# Substitutions in a minibinder against aminoglycoside phosphotransferase

The target is an aminoglycoside phosphotransferase from Pseudomonadota.

Target sequence: MAEWPRGWWPIENLDHRRAFREELEAEVGAGHLLKGMALDAIARRDGSDDYLFAAEDGRVAEVRLTFGNHPERPPWPEAVLYESLEAWRRSRRGDMQN

Starting binder: QERRLRRYRRRMERLLRRFLRAARSYKRRLRDRGPDDDFNRIVDSFEAAFDRILDSSDDREFYFDFKITYLIKRRELYELAAALDQ

Predicted structure:
């Protein structure tokens, strides 16, 4: 049973996952820490532009999308890369699994 | 609740403006090359979606739904433009 931190919800609709993946790909420019990573949108933060993306190697990225639909200058879209979903959950311990 | 709805409305209006700016840019590039009806249909459908969401008094999900609609309609514009560039 996977618990999401407070305010986070899974994205299960495959068309929605693709739409956010494509937006991320459009925003990631040369020099960005996510450049070259194959990522899939797995969760969203309620009422915000924050999304969680997963790579096949188990890493996850929390990203604030701009919705500009064009390459951004790093560090935008702002992103934090975690070694795993569990590492991301631990960083969210204060937002709570209660 | 009124404050939260005003915040979401402002964010949605910014996305609408970005969409319309992109649409005008594609229209300029496609001026003499393609059917205006298909282009106008995509634009009209997104503006209709924007109006429907603004008329809804529900809830925290409408901003997420609008962002999805924005992304889908931007893709449709891009695909139309790409098809006409061949």
């Amino acid at each position: 049973m996977a618990e999401w931190p407070r305010g986070w919800w899974p994205i299960e609709n495959l068309d929605h996952r693709r739409a956010f993946r494509e937006e991320l790909e459009a925003e990631v420019g040369a020099g960005h820490l996510l450049k070259g990573m194959a990522l899939d949108a797995i969760a969203r933060r309620d009422g915000s532009d924050d999304y969680l993306f997963a790579a096949e190697d188990g890493r996850v990225a929390e990203v604030r999308l701009t919705f500009g639909n064009h390459p951004e200058r790093p560090p935008w879209p702002e992103a934090v890369l975690y070694e795993s979903l569990e590492a991301w959950r631990r960083s969210r311990r204060g937002d709570m699994q209660n | 609740q009124e404050r939260r709805l005003r915040r979401y409305r402002r964010r949605m209006e910014r996305l609408l403006r970005r969409f319309l700016r992109a649409a005008r840019s594609y229209k300029r590039r496609l001026r003499d090359r393609g059917p205006d009806d298909d282009f106008n249909r995509i634009v009209d459908s997104f503006e209709a979606a924007f109006d429907r969401i603004l008329d809804s008094s529900d809830d925290r999900e409408f901003y997420f739904d609008f962002k999805i609609t924005y992304l889908i309609k931007r893709r449709e514009l891009y695909e139309l433009a790409a098809a006409l560039d061949q």

All structures, and all judgments of whether binding rises, falls or holds, are computed rather than measured.

## Binder helix 3 and its neighbours

Step 1. Y63K/L71V/R74Y is a large predicted loss for binding, so the starting design remains the parent, the best design so far. In that parent, binder Leu71 nestles among target Ala19, Phe20, Glu23 and Phe67, while binder Tyr63 and Arg74 hydrogen-bond to target Asp49 and Asn69, respectively. The variant cannot be placed reliably, so its contacts are unknown.

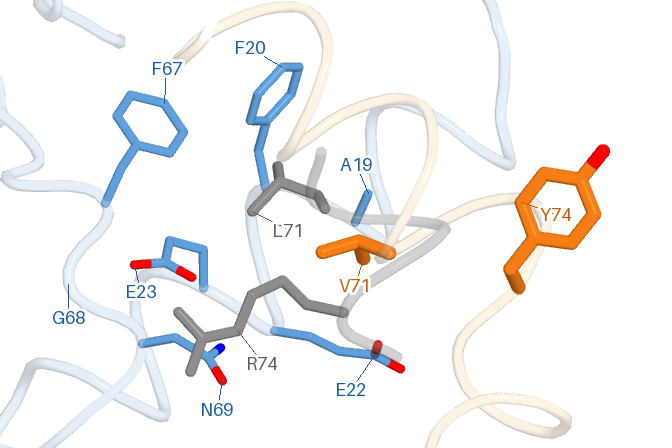
L71V/R74Y near target Ala19, Phe20, Glu23, Phe67 and Asn69, with old side chains gray, new ones orange and target residues blue. In every panel, a dashed line is a polar contact in that particular model; only those that persist from model to model count as bonds in the text.

Step 2. Predicted binding after R60K/I68L/L71V is weaker. Binder Leu68 still meets target His16 and Phe20, but the shorter Val71 no longer reaches target Glu23, and binder Lys60 touches target Asp46 without arginine's salt bridge. Binder Lys67 and Arg74 also lose hydrogen bonds, so the cost may be spread across several positions.

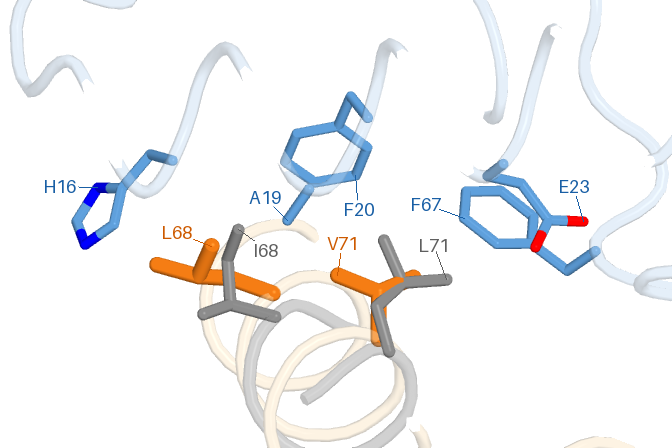
I68L/L71V beside target His16, Ala19, Phe20, Glu23 and Phe67.

Step 3. Following R11N/L15T/Y63F, the modelled complex shows essentially unchanged binding, and the parent stays. Lacking a hydroxyl, binder Phe63 gives up the hydrogen bond to target Asp49 and rests on target Gly47 and Ser48. Binder Asn11 now bonds to that aspartate, perhaps compensating. Binder Thr15 lacks leucine's contact with target Phe67, and binder Arg18 releases the target backbone, with little net effect.

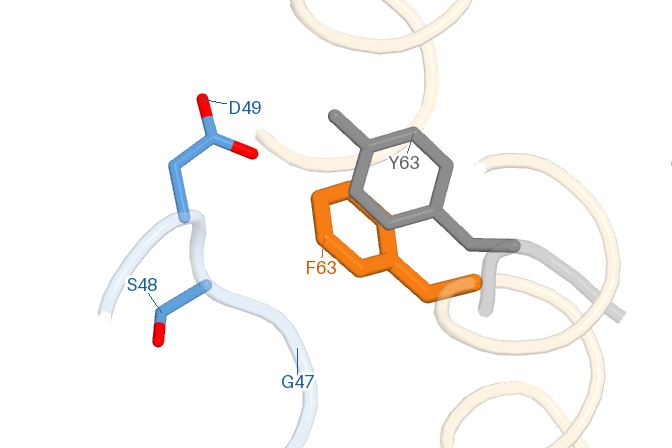
Y63F beside target Gly47, Ser48 and Asp49.

Step 4. Y63R/F64Y/K67F amounts to a loss for predicted binding. Binder Arg63 forms a salt bridge with target Asp49, and binder Tyr64 adds a hydrogen bond to target His16. However, the ring replacing binder Lys67 keeps only the contact with target Phe67, giving up polar links to target Ser48, Asp49 and Tyr51. Their loss plausibly outweighs the additions.

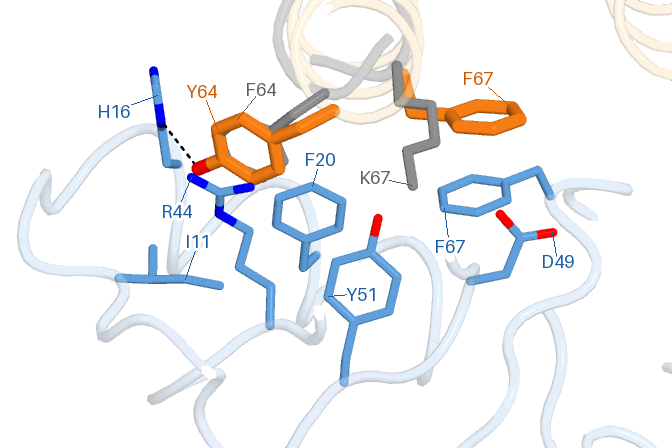
F64Y/K67F among target His16, Phe20, Arg44, Asp49, Tyr51 and Phe67.

Step 5. Binding after L15V/R18L/F64V is predicted to be much weaker, and no dependable complex emerges. In the parent, binder Phe64 lies against target Phe20 and Arg44, a surface valine is probably too small to cover. The other substitutions shorten binder Leu15, which meets target Phe67, and remove the group through which binder Arg18 hydrogen-bonds to the target backbone.

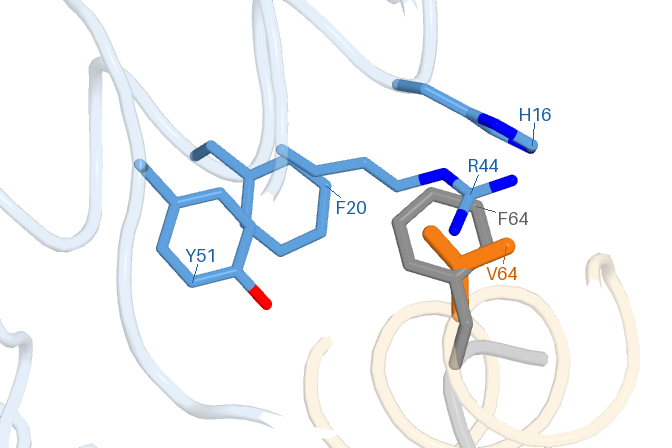
F64V beside target His16, Phe20, Arg44 and Tyr51.

## The surface around target Phe20 and Phe67

Step 6. Following Y63R/Y70N/L71F, the complex shows severely impaired predicted binding and an uncertain arrangement. The parent's Tyr70 and Leu71 both lean on target Phe67, with the tyrosine also hydrogen-bonding to its backbone. Removing one ring while inserting another next door may spoil that fit.

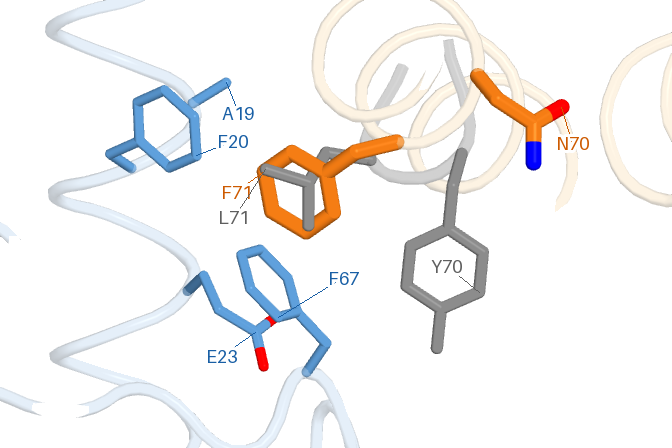
Y70N/L71F near target Ala19, Phe20, Glu23 and Phe67.

Step 7. R11Y/L71F/R74T is a heavy loss for computed binding, leaving no trustworthy structure. Threonine is probably too short to reproduce binder Arg74's hydrogen bond to target Asn69. The recurrence of L71F suggests that a rigid ring fits poorly between target Phe20 and Phe67, although neither step isolates it.

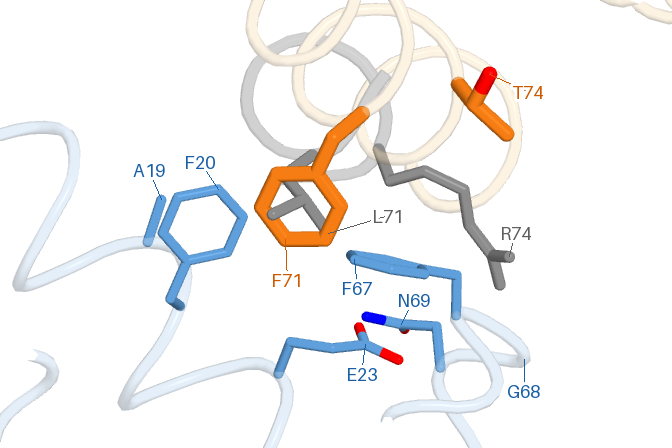
L71F/R74T near target Phe20, Glu23, Phe67 and Asn69.

Step 8. Expected binding after E61M/I68L/L71E is far weaker, and the variant's placement is unresolved. Methionine cannot keep binder Glu61's salt bridge to target Arg44. Glutamate at binder position 71 would bring a negative charge into a largely hydrophobic site beside target Glu23, probably paying for both lost hydration and repulsion.

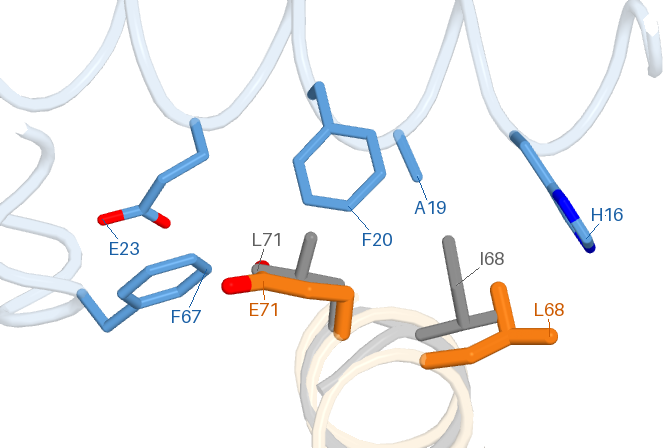
I68L/L71E, with the variant laid onto the parent's pose, near target His16, Phe20, Glu23 and Phe67.

Step 9. Following L20D/F64Y/I68V, the complex shows improved predicted binding, and this variant becomes the parent. Binder Tyr64 keeps its ring against target Phe20 and Arg44 while adding packing and a hydrogen bond with target His16. Binder Val68 preserves isoleucine's contacts with target His16 and Phe20, and binder position 20 has no lasting target contact before or after.

The gain comes although binder Glu61 loses its salt bridge and binder Tyr70 its hydrogen bond. The new hydroxyl is a plausible contributor, perhaps masked by K67F in step 4, but cannot be credited alone.

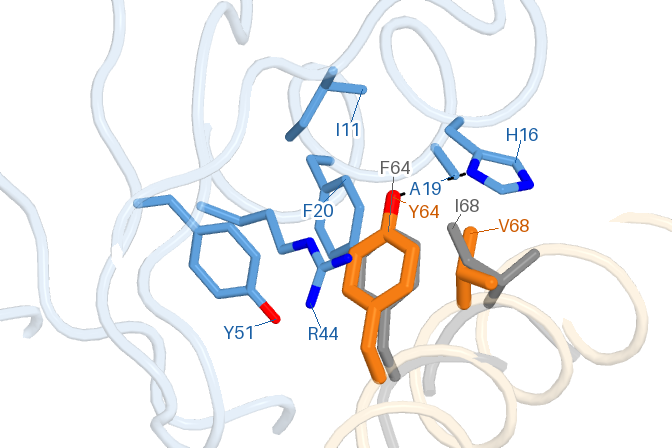
F64Y/I68V among target Ile11, His16, Phe20, Arg44 and Tyr51.

Step 10. K67P/L71Y/R75K is a major predicted loss against the new parent, with no credible bound structure. Proline removes binder Lys67's polar links to target Ser48, Asp49 and Tyr51 and, lacking a backbone amide hydrogen, tends to disrupt helices. Tyrosine also puts a bulky ring in place of binder Leu71.

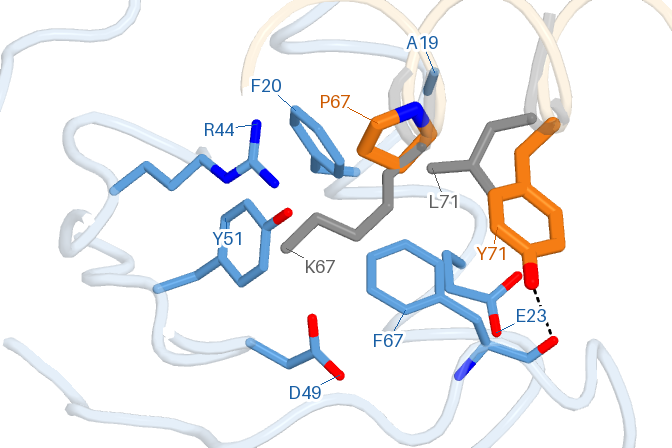
K67P/L71Y near target Phe20, Glu23, Asp49, Tyr51 and Phe67.

Step 11. Computed binding after R18L/Y63N/L71V is much weaker, and the new contacts cannot be assigned. Asparagine removes the ring that binder Tyr63 lays over target Gly47 and Ser48, while valine shortens binder Leu71. Valine also favors helices less than leucine does, so both reach and helix stability may suffer.

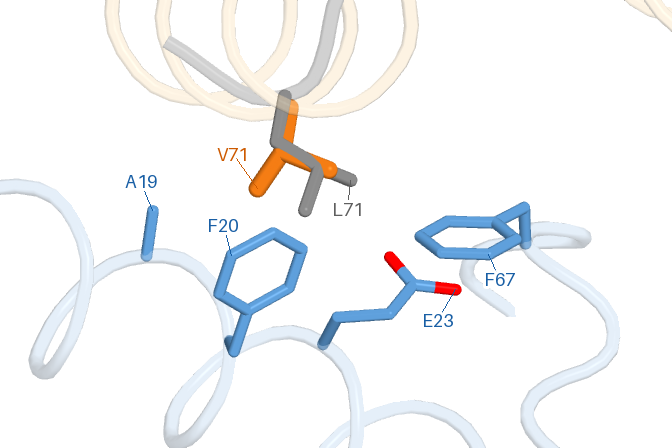
L71V beside target Ala19, Phe20, Glu23 and Phe67.

## Along the target helix from His16 to Glu23

Step 12. Following Y8H/V68H/R74H, the modelled complex shows greatly impaired binding. Binder His68 meets target Asp15 and His16 but loses valine's contact with target Phe20, suggesting that a larger, polar ring suits this spot poorly. Binder His74 only grazes target Asn69, where arginine rested. Binder His8 keeps tyrosine's hydrogen bond to the backbone of target Gly47 and seems a less likely cause.

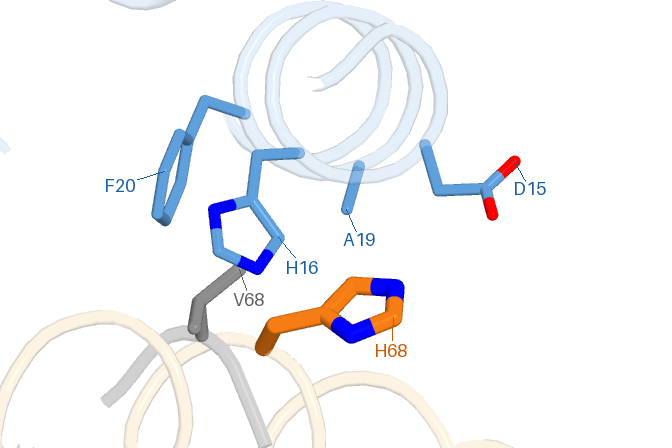
V68H beside target Asp15, His16, Ala19 and Phe20.

Step 13. R11M/Y64I/I72H counts as a predicted loss for binding. Binder Ile64 still touches target His16 and Arg44, but lacks tyrosine's hydrogen bond and its contact with target Phe20. Binder Tyr63 also loses its bond to target Asp49, while binder His72 remains peripheral. New packing by binder Met11 against target Gly47 and Ser48 apparently cannot make up the difference.

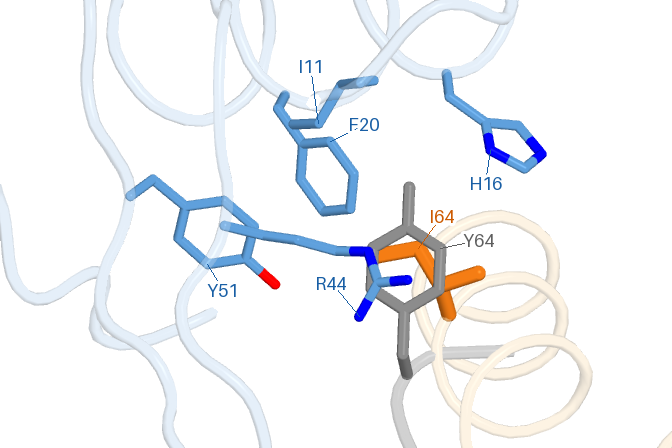
Y64I among target Ile11, His16, Phe20, Arg44 and Tyr51.

Step 14. Binding after L15V/R75H/E79D is expected to be far weaker, with no reliable model of the complex. The parent's Arg75 forms a salt bridge with target Glu22, which a shorter, mostly neutral histidine would struggle to keep. Binder Glu79 has no persistent target contact. L15V may contribute too, although step 3 tolerates losing binder Leu15's contact with target Phe67.

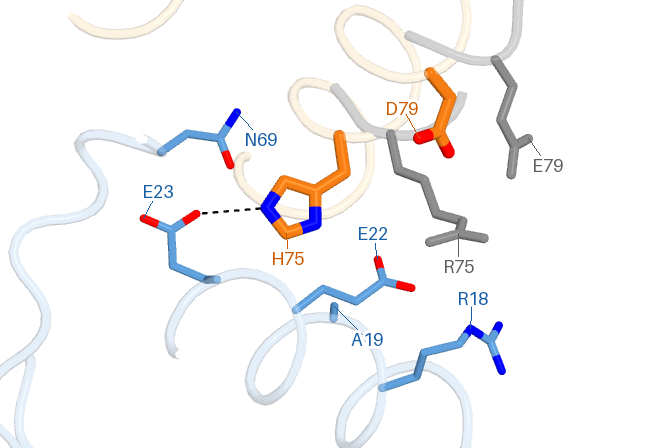
R75H/E79D near target Arg18, Ala19, Glu22, Glu23 and Asn69.

Step 15. Following L15F/L71E/Y78K, predicted binding is sharply impaired, and the binder's position is uncertain. As in step 8, a carboxylate replaces binder Leu71 beside target Phe20, Phe67 and Glu23, a likely mismatch. Replacing binder Tyr78, which hydrogen-bonds to target Asn69 in the parent, may add to the cost.

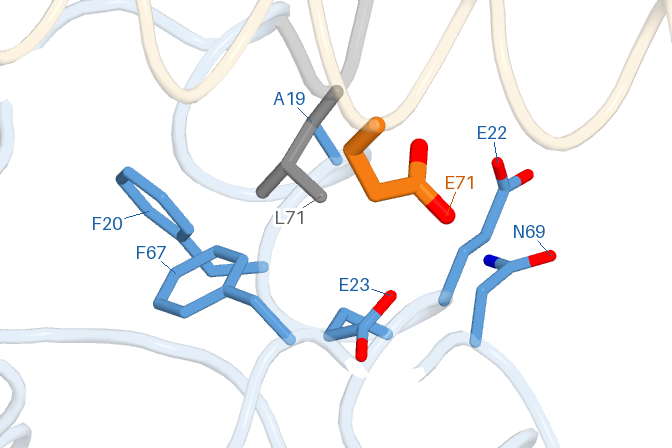
L71E near target Ala19, Phe20, Glu23 and Phe67.

## The polar patch at target Asp49 and its surroundings

Step 16. E61K/D65L/K67Q is a predicted gain for binding and becomes the parent. Binder Gln67 trades lysine's salt bridge with target Asp49 for a hydrogen bond, while retaining the bonds to target Tyr51 and the Ser48 backbone, and the contact with target Phe67. A neutral amide may satisfy this site at a lower cost of burial.

Binder Lys61 and Leu65 only brush target Arg44 and His16, respectively, and binder Tyr64 now also reaches target Ile11 and Tyr51. Removing acidic side chains near an acidic target could help as well, so the credit remains shared.

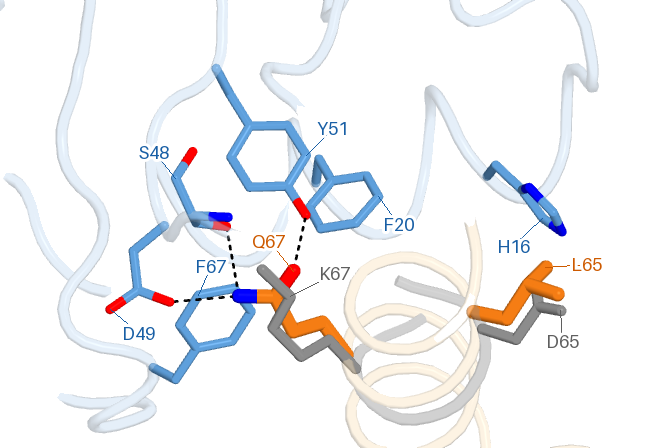
D65L/K67Q near target His16, Ser48, Asp49, Tyr51 and Phe67.

Step 17. Modelled binding after A22Y/R60N/I72Q is weaker. Binder position 22 makes no sustained target contact with either side chain. Binder Asn60 skims target Arg44 and Asp46 as arginine does, and binder position 72 stays at the margin near target His16. The contacts do not explain this result.

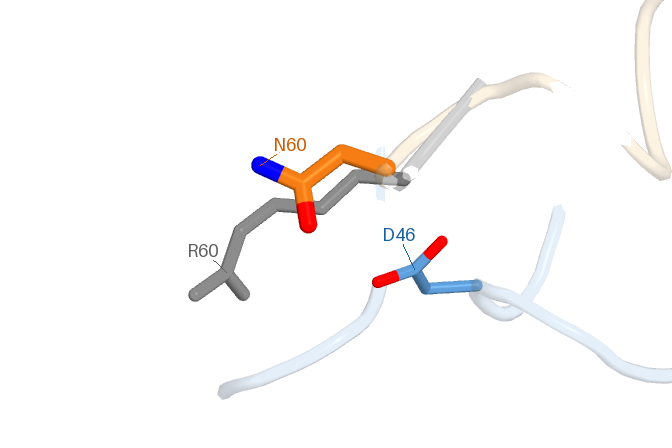
R60N beside target Asp46.

Step 18. Following Y8M/R18Y/Q67E, the complex shows impaired binding in the prediction. Binder Glu67 keeps the hydrogen bond to target Tyr51 but loses those to target Ser48 and Asp49. Though shaped like glutamine, charged glutamate cannot donate hydrogen bonds from its side chain and probably repels the aspartate. Binder Met8 also loosens the contact with target Gly47, and binder Tyr18 exchanges a hydrogen bond to the target backbone for packing.

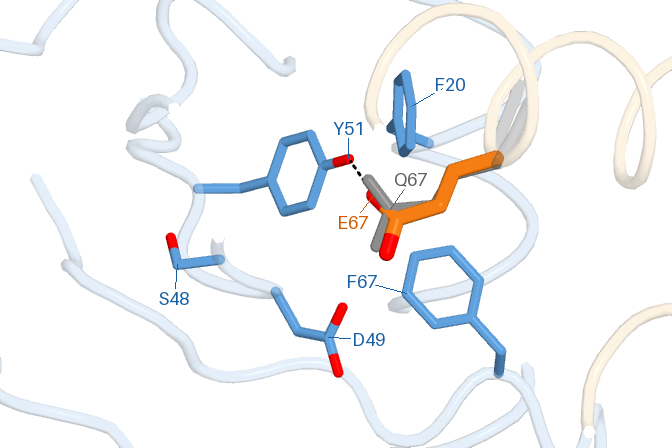
Q67E among target Phe20, Ser48, Asp49, Tyr51 and Phe67.

Step 19. R60F/L65A/L71Q registers as a loss for computed binding. Binder Gln71 gains a hydrogen bond to target Glu23 but loses leucine's contact with target Phe67, suggesting that hydrophobic coverage matters more here. Binder Phe60 and Ala65 make little or no contact, and binder Tyr64 no longer packs against target Ile11 and His16, which may also matter.

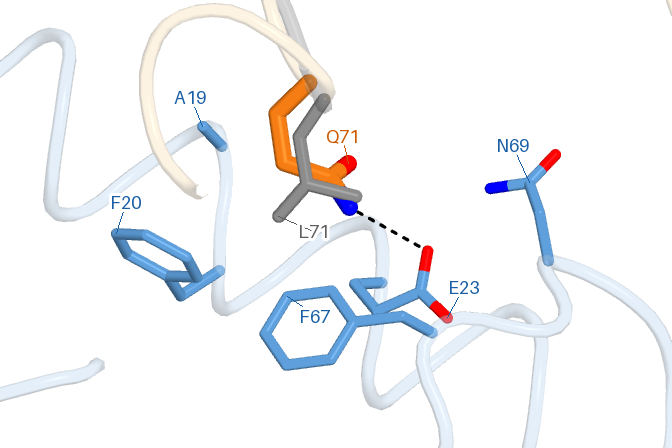
L71Q beside target Ala19, Phe20, Glu23, Phe67 and Asn69.

## The interface as a whole

The best design comes from step 16 and carries L20D/E61K/F64Y/D65L/K67Q/I68V. Its interface is modelled with confidence, and its predicted binding is far better than that of the starting design.

Final binder: QERRLRRYRRRMERLLRRFDRAARSYKRRLRDRGPDDDFNRIVDSFEAAFDRILDSSDDRKFYYLFQVTYLIKRRELYELAAALDQ

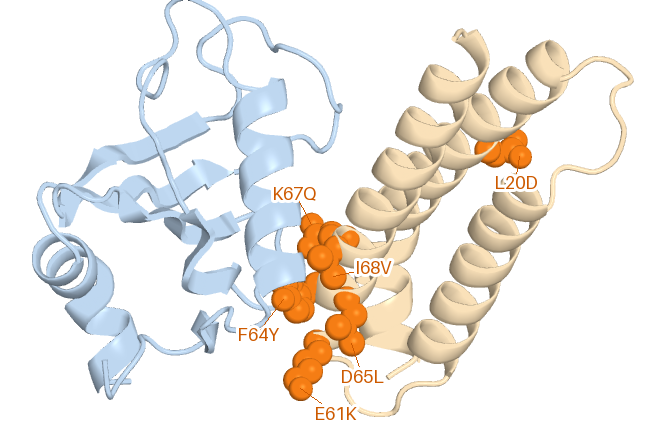
The final complex, with the target pale blue, the binder pale orange and side chains that differ from the start as orange spheres.

The predictions favor an interface carried by binder positions 64, 67, 68 and 71 on helix 3, though each preference is inferred from grouped substitutions. Position 64 suits an aromatic ring against target Phe20 and Arg44, preferably tyrosine, which also bonds to target His16. Position 67 suits a hydrogen-bond donor, glutamine or lysine, facing target Ser48, Asp49 and Tyr51. Position 68 suits a compact hydrophobic residue such as valine. Position 71 favors leucine, spanning target Ala19, Phe20, Glu23 and Phe67: every variant that replaces it fares worse.

At the rim, the predictions support keeping binder Arg75 opposite target Glu22, while binder positions 11, 15 and 63 tolerate some change. They argue against giving the binder valine or isoleucine at 64; phenylalanine, proline or glutamate at 67; histidine at 68; or a shorter, aromatic, polar or charged side chain at 71.